# Side-chain swaps in a nanobody against a KTSC domain-containing protein

The target was a bacterial KTSC domain-containing protein.

Target sequence: MIKRKQIESSILNSIGYDSESEILEIELKKPKQVRQYYNFSKDTWKEFEDTDSKGLYFLKYIKDQYDELRFAKR

Starting nanobody, numbered sequentially along the chain: EVQLVESGGGLVQPGGSLRLSCAASGFTISGGIMSWVRQAPGKGLEWIGRIFRRGTILYNPSLESLVTISRDNSKNTLYLQMNSLRAEDTATYYCARDGPVLVLSPLEALAYWGQGTTVTVSS

Modelled complex:
């Protein structure tokens, strides 16, 4: 289970990363949805974690760039 | 029209190996997420694993040592290699295309299913 931290973003609610499995997990605000991104390197995670705008980084560098699963929220 | 046709099933002795095929038509298999699922007689569905668009493979942990999923994009065909087969591996095996959004589990996401191919492991 991947632990997520809440963040301040117009499109993202929370982000989390598991370095052993190399899975990035993101919670979107609209649609209310959780997505997992696979083969997400630790170096890219550090860059994402350090960026000023997680939302812009996601749209530019993560969205549609990785194998992903999408989960409907409750 | 989307179609999935499984083949390669049959009777095999314990300890044997078998490769199942799933020929897809009406869509490109590398453009979506594909799964293998099985159902033993009188039992529920058991998800085996999935292969993603870019080639990532996830397995049911209880089956990971027994199976290998692969695909050949030039033939638009998904494969399931099974080794060291046991009587409990007797089942109908299905390939399926994952839908766009998972609800709760890998099984609930499956939008299109093949008719299945039956594998019987018996001495």
């Amino acid at each position: 289970m991947i632990k997520r931290k809440q963040i301040e973003s117009s499109i993202l609610n929370s982000i989390g990363y598991d370095s052993e499995s190399e899975i990035l997990e993101i919670e979107l605000k609209k649609p209310k949805q959780v997505r997992q991104y696979y083969n997400f390197s630790k170096d890219t995670w550090k860059e994402f974690e350090d960026t000023d705008s997680k939302g812009l980084y996601f749209l530019k560098y993560i969205k549609d760039q990785y194998d992903e699963l999408r989960f409907a929220k409750r | 029209e989307v179609q999935l046709v499984e083949s390669g099933g049959g009777l095999v002795q314990p300890g044997g190996s078998l490769r199942l095929s799933c020929a897809a038509s009406g869509f490109t298999i590398s453009g979506g997420i594909m799964s293998w699922v099985r159902q033993a007689p009188g039992k529920g569905l058991e998800w085996i694993g999935r292969i993603f668009r870019r080639g990532t493979i996830l397995y049911n942990p209880s089956l990971e040592s027994l199976v290998t999923i692969s695909r050949d994009n030039s033939k638009n065909t998904l494969y399931l290699q099974m080794n060291s087969l046991r009587a409990e591996d007797t089942a109908t095996y299905y390939c399926a295309r994952d839908g766009p959004v998972l609800v709760l589990s890998p099984l609930e996401a499956l939008a299109y299913w093949g008719q299945g191919t039956t594998v019987t492991v018996s001495s």

All structures and binding outcomes described here were computed rather than measured.

## Round 1

Binder Phe52, which lay against target Tyr38, Asp67, Glu68 and Leu69, was changed to Tyr, and binder Leu58, which also met Tyr38, to Ile. Predicted binding moved sharply downward from the starting design. No reliable complex emerged, so neither of these CDR2 swaps could be singled out.

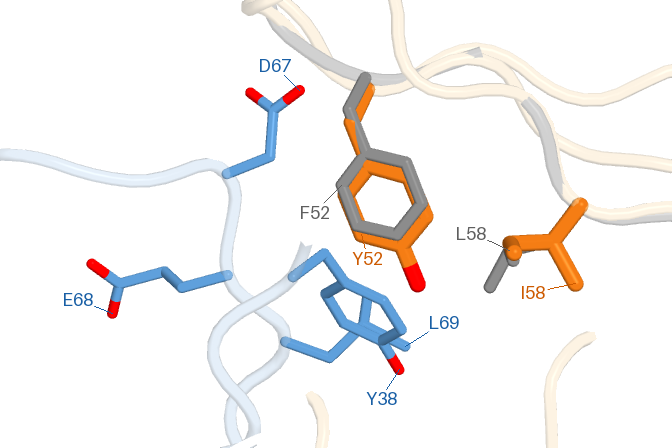
Phe52 to Tyr and Leu58 to Ile, overlaid on the earlier pose, with old side chains gray, new ones orange and target Tyr38 and Asp67 to Leu69 blue. These views use one predicted model apiece and draw its polar contacts as dashes; the discussion ignores those that don't recur across predictions.

## Round 2

Binder Phe52 to Tyr was paired with Val101 to Pro in CDR3, where the valine had rested on target Arg70, Phe71 and Ala72. The pair seemed to diminish predicted affinity greatly, and the binder could not be placed with confidence. The added hydroxyl may have been hard to accommodate, or proline may have distorted the loop.

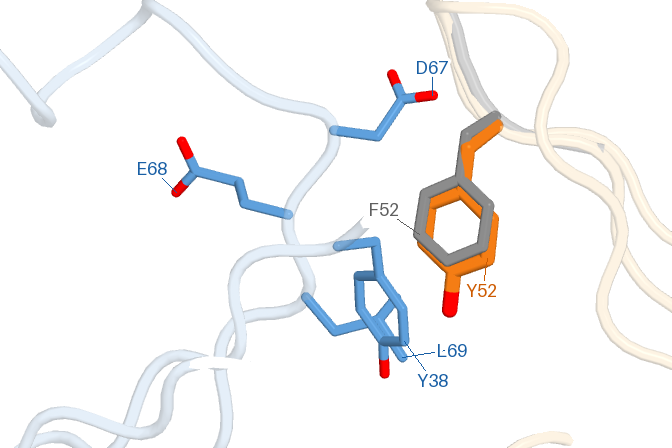
Phe52 to Tyr, overlaid on the earlier pose beside target Tyr38 and Asp67 to Leu69.

## Round 3

The binder swaps were Arg54 to His and Val101 to Tyr. Arg54 had hydrogen-bonded to target Asp64 and Asp67 and lain along Gln65 to Asp67, while Val101 had covered target Arg70 to Ala72. Computed binding was far down against the current lead, still the starting design. The pose was uncertain, but histidine may have lacked the reach to bond with the Asp64 backbone, and tyrosine may have been too bulky.

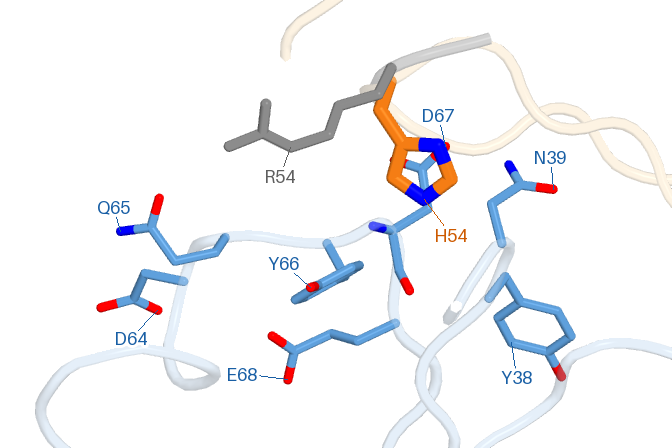
Arg54 to His, overlaid on the earlier pose near target Asp64 to Glu68.

## Round 4

Binder Arg50, which leaned on target Leu69, became Leu, and binder Arg54, along the target's Asp64 to Asp67 loop, became Pro. This was predicted to be a far poorer binder than the current lead. No dependable pose was found. Proline has neither a backbone NH nor a polar side chain, so it probably could not reproduce arginine's hydrogen bonds.

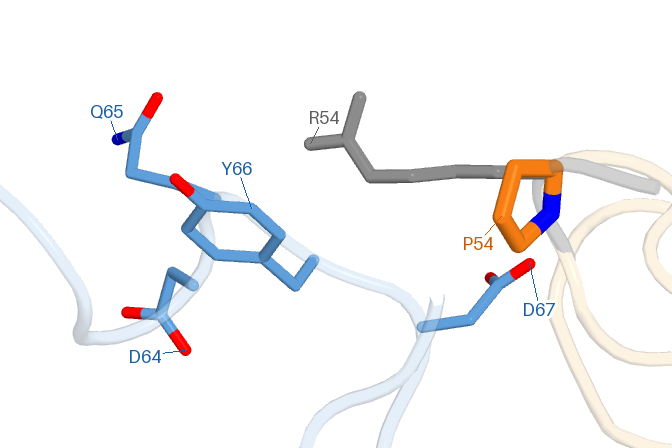
Arg54 to Pro, overlaid on the earlier pose beside target Asp64 to Asp67.

## Round 5

Binder Arg50 to Tyr and Arg54 to Thr altered the same contacts with target Leu69 and the Asp64 loop. In the prediction, this form performed far worse than the current lead. Its placement was unresolved, though removing two positive charges near an acidic stretch of the target was a plausible cost.

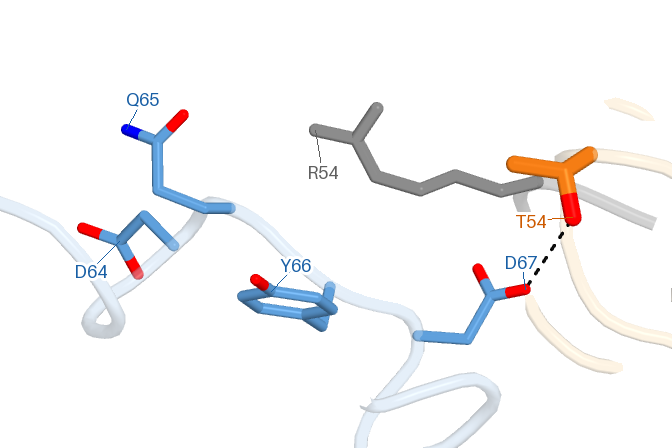
Arg54 to Thr, with target Asp64 to Asp67.

## Round 6

Binder Arg54 to Asp, facing the target's Asp64 loop, accompanied Val103 to Met, at a position that only grazed target Ala72. The direction of predicted binding was steeply downward. No credible complex was obtained, possibly because target Asp64 and Asp67 repelled the new carboxylate.

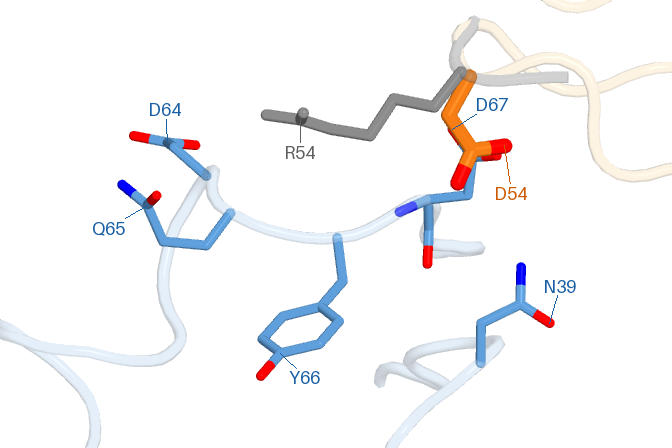
Arg54 to Asp, overlaid on the earlier pose near target Asn39 and Asp64 to Asp67.

## Round 7

The binder received Leu102 to Val and Val103 to Tyr. Leu102 had touched target Leu69 and Phe71 and paired its backbone with Arg70 and Ala72, whereas Val103 scarcely reached Ala72. The swaps seemed to enhance predicted affinity, and both entered the current lead.

Val102 kept the leucine's contacts and Tyr103 settled against target Ala72, although binder Val101 lost target Phe71. The aromatic ring may have added useful surface, and β-branched valine may have favored the extended backbone needed to pair with a strand.

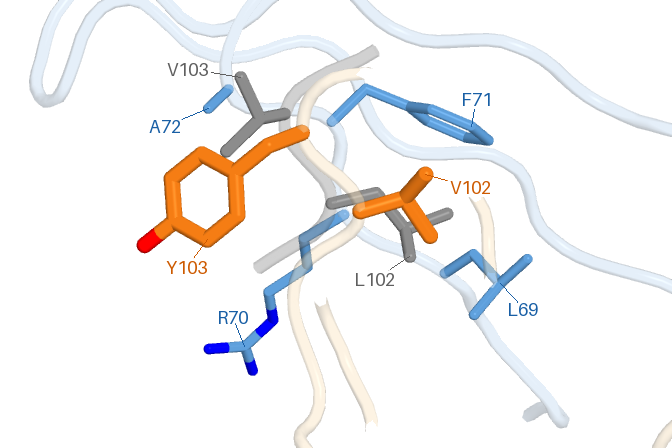
Leu102 to Val and Val103 to Tyr, with target Leu69 to Ala72.

## Round 8

Binder Arg53, in faint contact with target Asp67, became Lys, and binder Val101, against target Ala72, became Ile. Predicted binding was about flat relative to the current lead, which was retained. Both new residues made the same contacts as the old, as might be expected of swaps that preserved charge and hydrophobic character.

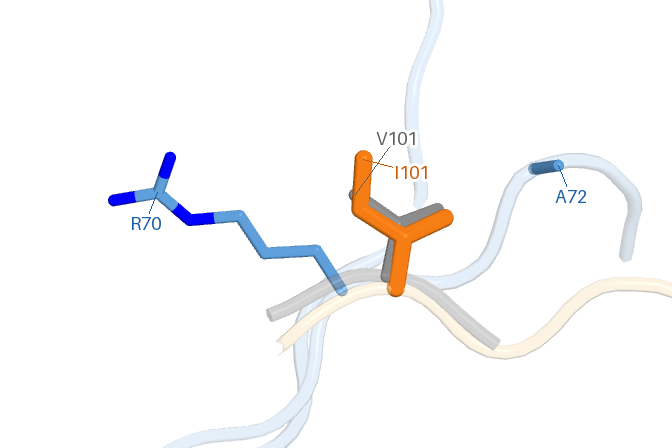
Val101 to Ile, with target Arg70 and Ala72.

## Round 9

The binder swaps were Thr56 to Ser and Val101 to Glu. Thr56 had nestled against target Tyr38 and Asp67 and hydrogen-bonded to Asn39 and Asp67; Val101 had touched target Ala72. The prediction indicated a poorer binder than the current lead.

Ser56 held only target Asp67, and binder Phe52 lost target Glu68. Glu101 formed a salt bridge with target Arg70, which apparently did not make up for the contacts given up.

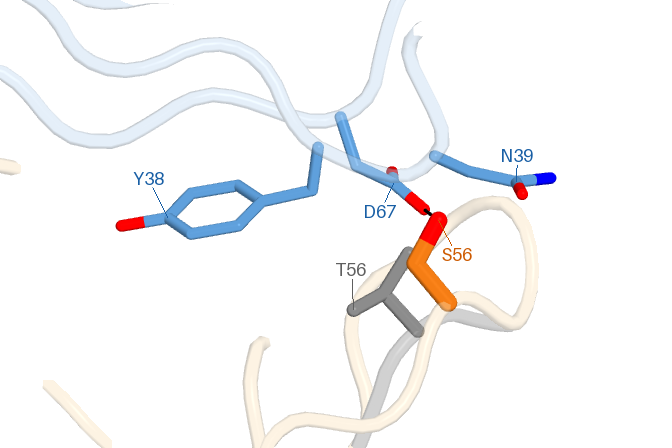
Thr56 to Ser, with target Tyr38, Asn39 and Asp67.

## Round 10

Binder Phe52 to Asp replaced the ring on target Tyr38 and Asp67 to Leu69, while Pro100 to Trp enlarged a residue that skimmed target Arg70. This form was computed to perform far worse than the current lead. It had no trustworthy pose, but exchanging a ring for a negative charge beside target Asp67 and Glu68 was probably unfavorable.

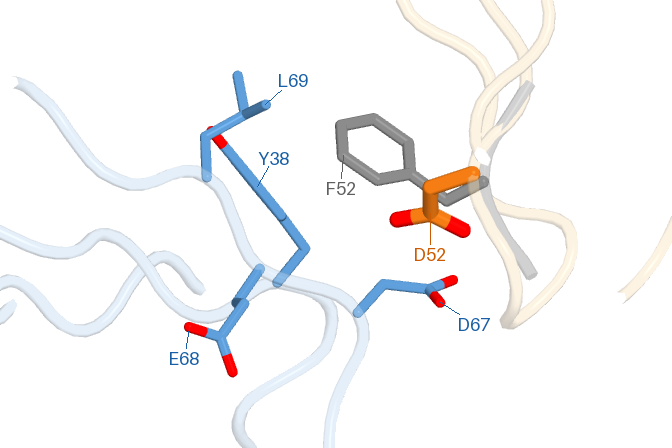
Phe52 to Asp, overlaid on the earlier pose beside target Tyr38 and Asp67 to Leu69.

## Round 11

Binder Arg54, spanning target Asp64 to Asp67, became His, and binder Val102, on target Leu69 and Phe71, became Ile. Modelled binding moved downward.

Ile102 preserved the valine's contacts, and binder Val101 regained target Phe71. His54, however, engaged only target Asp67, giving up Asp64, Gln65 and Tyr66. Its shorter reach was the likelier cause.

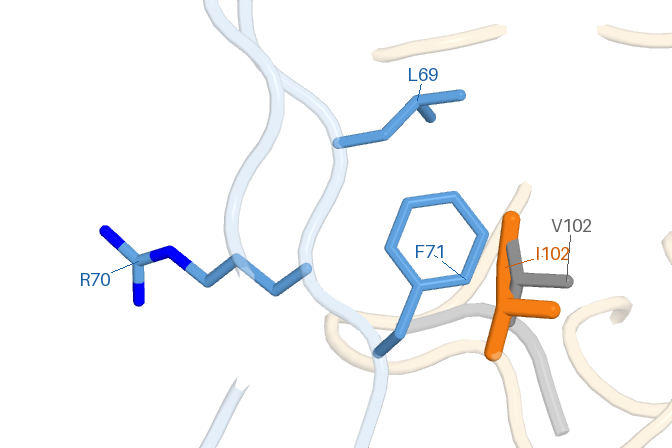
Val102 to Ile, with target Leu69, Arg70 and Phe71.

## Round 12

Binder Arg50, now only brushing target Leu69, became Gln, and binder Phe52, on target Tyr38 and Asp67 to Leu69, became Ile. Together they appeared to reduce predicted affinity severely. No pose was well supported. Hydrophobicity alone may not have replaced the broad, flat ring at position 52.

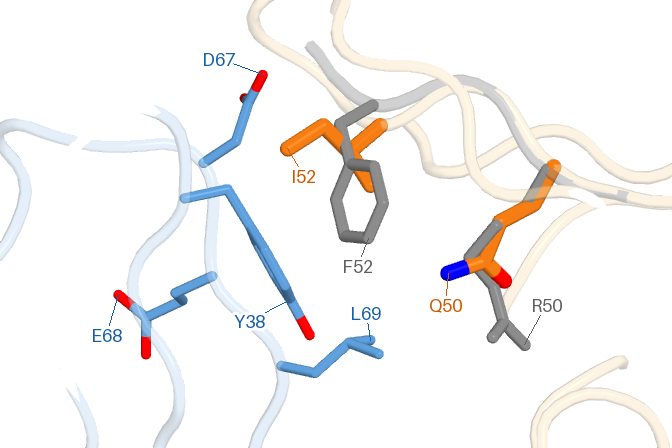
Phe52 to Ile and Arg50 to Gln, overlaid on the earlier pose beside target Tyr38 and Asp67 to Leu69.

## Round 13

The binder swaps were Pro100 to Gly and Leu104 to Asp. Pro100 had lightly touched target Arg70, and Leu104 had no consistent partner. Predicted binding was up against the current lead, and both swaps were carried forward.

Gly100 made a main-chain hydrogen bond with the backbone of target Arg70, and Asp104 formed a salt bridge with target Lys73. Removing proline freed a backbone NH and may have let CDR3 pair further along the strand, although the new charge pair could also have contributed.

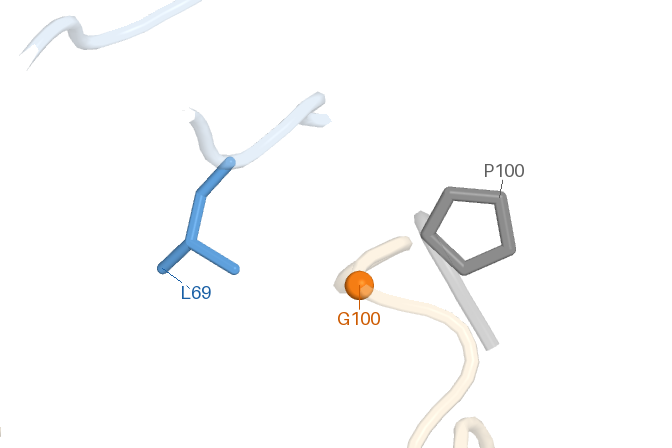
Pro100 to Gly, with target Leu69.

## Round 14

Binder Arg53 to Glu was combined with Val101 to Ile. Both old residues made only marginal contacts, Arg53 with target Asp67 and Val101 with target Arg70 and Ala72. The variant was predicted to be a better binder and became the current lead.

Ile101 sat against target Arg70 and Ala72, and the backbone of binder Gly99 bonded to Arg70. Binder Glu108 gained a salt bridge to target Arg74 as Asp104 lost its own to Lys73. Glu53 lay near the like-charged target Asp67, so its contacts did not explain the gain. A closer CDR3 fit might have, but Ile101 had brought no benefit in round 8, suggesting that any contribution depended on the accompanying residues.

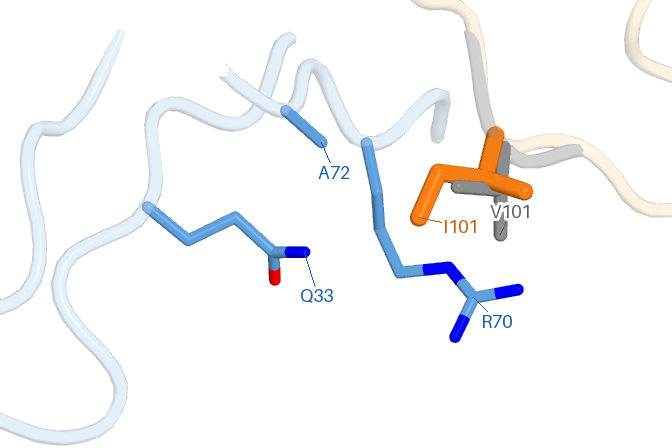
Val101 to Ile, with target Gln33, Arg70 and Ala72.

## Round 15

The binder received Val102 to Met and Tyr103 to Pro. Val102 had touched target Phe71 and paired with the Arg70 and Ala72 backbone, and Tyr103 had covered target Ala72 and Arg74. This form performed far worse than the current lead in the prediction.

Met102 kept only the Arg70 bond, and Pro103 shifted onto target Leu69 and Phe71. Binder Gly99 and Glu108 lost their links to target Arg70 and Arg74, respectively. Proline plausibly disrupted the strand pairing, though methionine's part was not isolated.

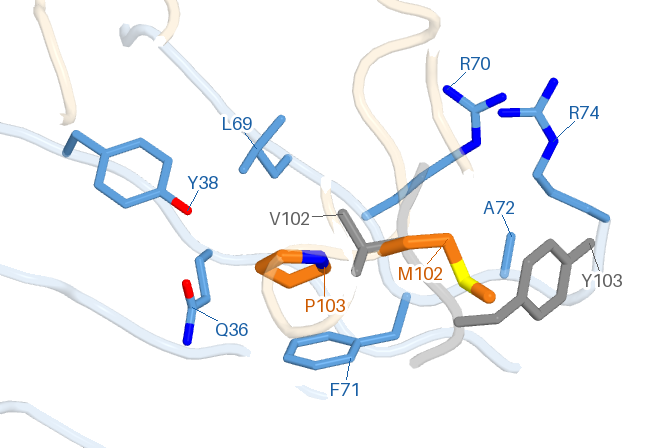
Tyr103 to Pro and Val102 to Met, with the old binder overlaid on the new pose near target Leu69 to Ala72 and Arg74.

## Round 16

Binder Phe52, on target Tyr38 and Asp67 to Leu69, became Tyr, and binder Arg54, now bonded to the backbone of both target Asp64 and Gln65, became Pro. Expected binding went sharply downward, and no convincing pose remained. The remodelled CDR3 apparently could not compensate for these CDR2 changes.

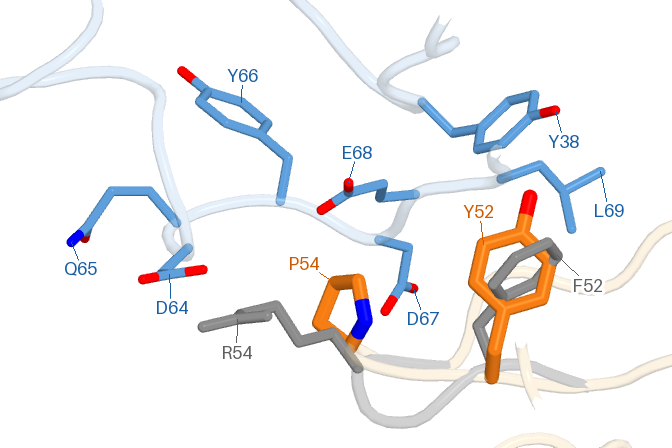
Phe52 to Tyr and Arg54 to Pro, overlaid on the earlier pose beside target Tyr38 and Asp64 to Leu69.

## Round 17

Binder Glu53, close to target Asp67, became Tyr, and binder Gly100, backbone-paired with target Arg70, became Phe. The swaps seemed to diminish modelled affinity greatly.

Tyr53 hardly met Asp67, while Phe100 kept the backbone bond and binder Val102 regained target Leu69. However, binder Gly99 and Ile101 lost target Arg70, and binder Phe52 lost target Glu68. The added bulk may have unsettled both loops, outweighing any relief of charge repulsion.

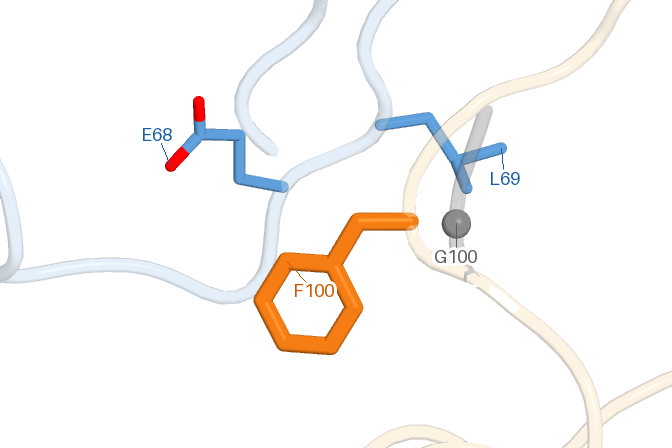
Gly100 to Phe, with target Glu68 and Leu69.

## Round 18

Binder Arg54, along target Asp64 to Asp67, became His, and binder Val102, on target Phe71, reverted to Leu. Computed binding was down relative to the current lead.

Leu102 kept the backbone pairing and added target Leu69, but binder Arg50 lost that residue and binder Glu108 lost its salt bridge to target Arg74. His54 again held only target Asp67. The parallel with round 11 pointed to the missing arginine.

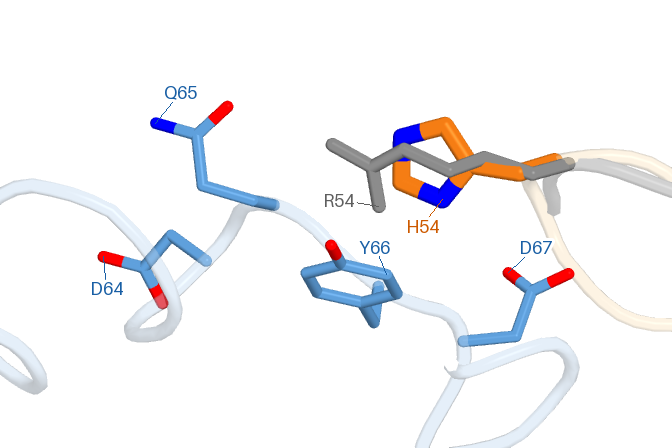
Arg54 to His, with target Asp64 to Asp67.

## Final design and target preferences

The best design came from round 14 and carried Arg53 to Glu, Pro100 to Gly, Val101 to Ile, Leu102 to Val, Val103 to Tyr and Leu104 to Asp. It was predicted to bind far better than the start, with moderate confidence in the modelled interface.

Final sequence: EVQLVESGGGLVQPGGSLRLSCAASGFTISGGIMSWVRQAPGKGLEWIGRIFERGTILYNPSLESLVTISRDNSKNTLYLQMNSLRAEDTATYYCARDGGIVYDSPLEALAYWGQGTTVTVSS

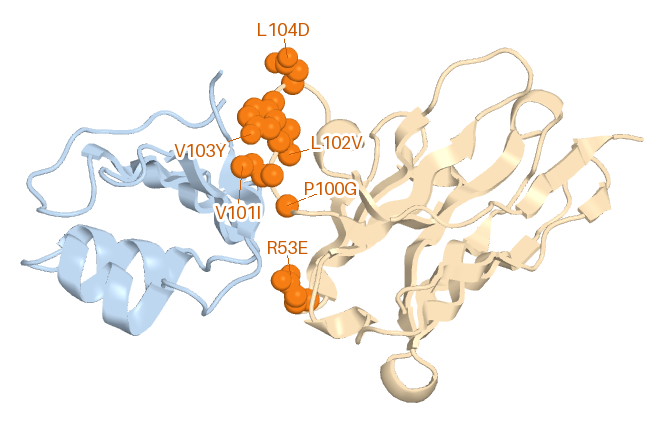
The final complex, with the target pale blue, the binder pale orange and side chains that differ from the start as orange spheres.

The predictions favored a binder that gripped two adjoining parts of the target. In CDR2, they favored phenylalanine at 52 against target Tyr38 and Asp67 to Leu69, a long, positive arginine at 54 reaching the backbone of target Asp64 and Gln65, and threonine at 56 bridging target Asn39 and Asp67. In CDR3, they favored a backbone paired with target Arg70 and Ala72, with glycine at 100, β-branched hydrophobic residues at 101 and 102, tyrosine at 103 and Glu108 opposite target Arg74.

The predictions disfavored every variant that replaced binder Phe52 or Arg54, as well as those with proline at 101 or 103 or a large aromatic residue at 100. Because swaps always came in pairs, these preferences for individual positions remained inferences.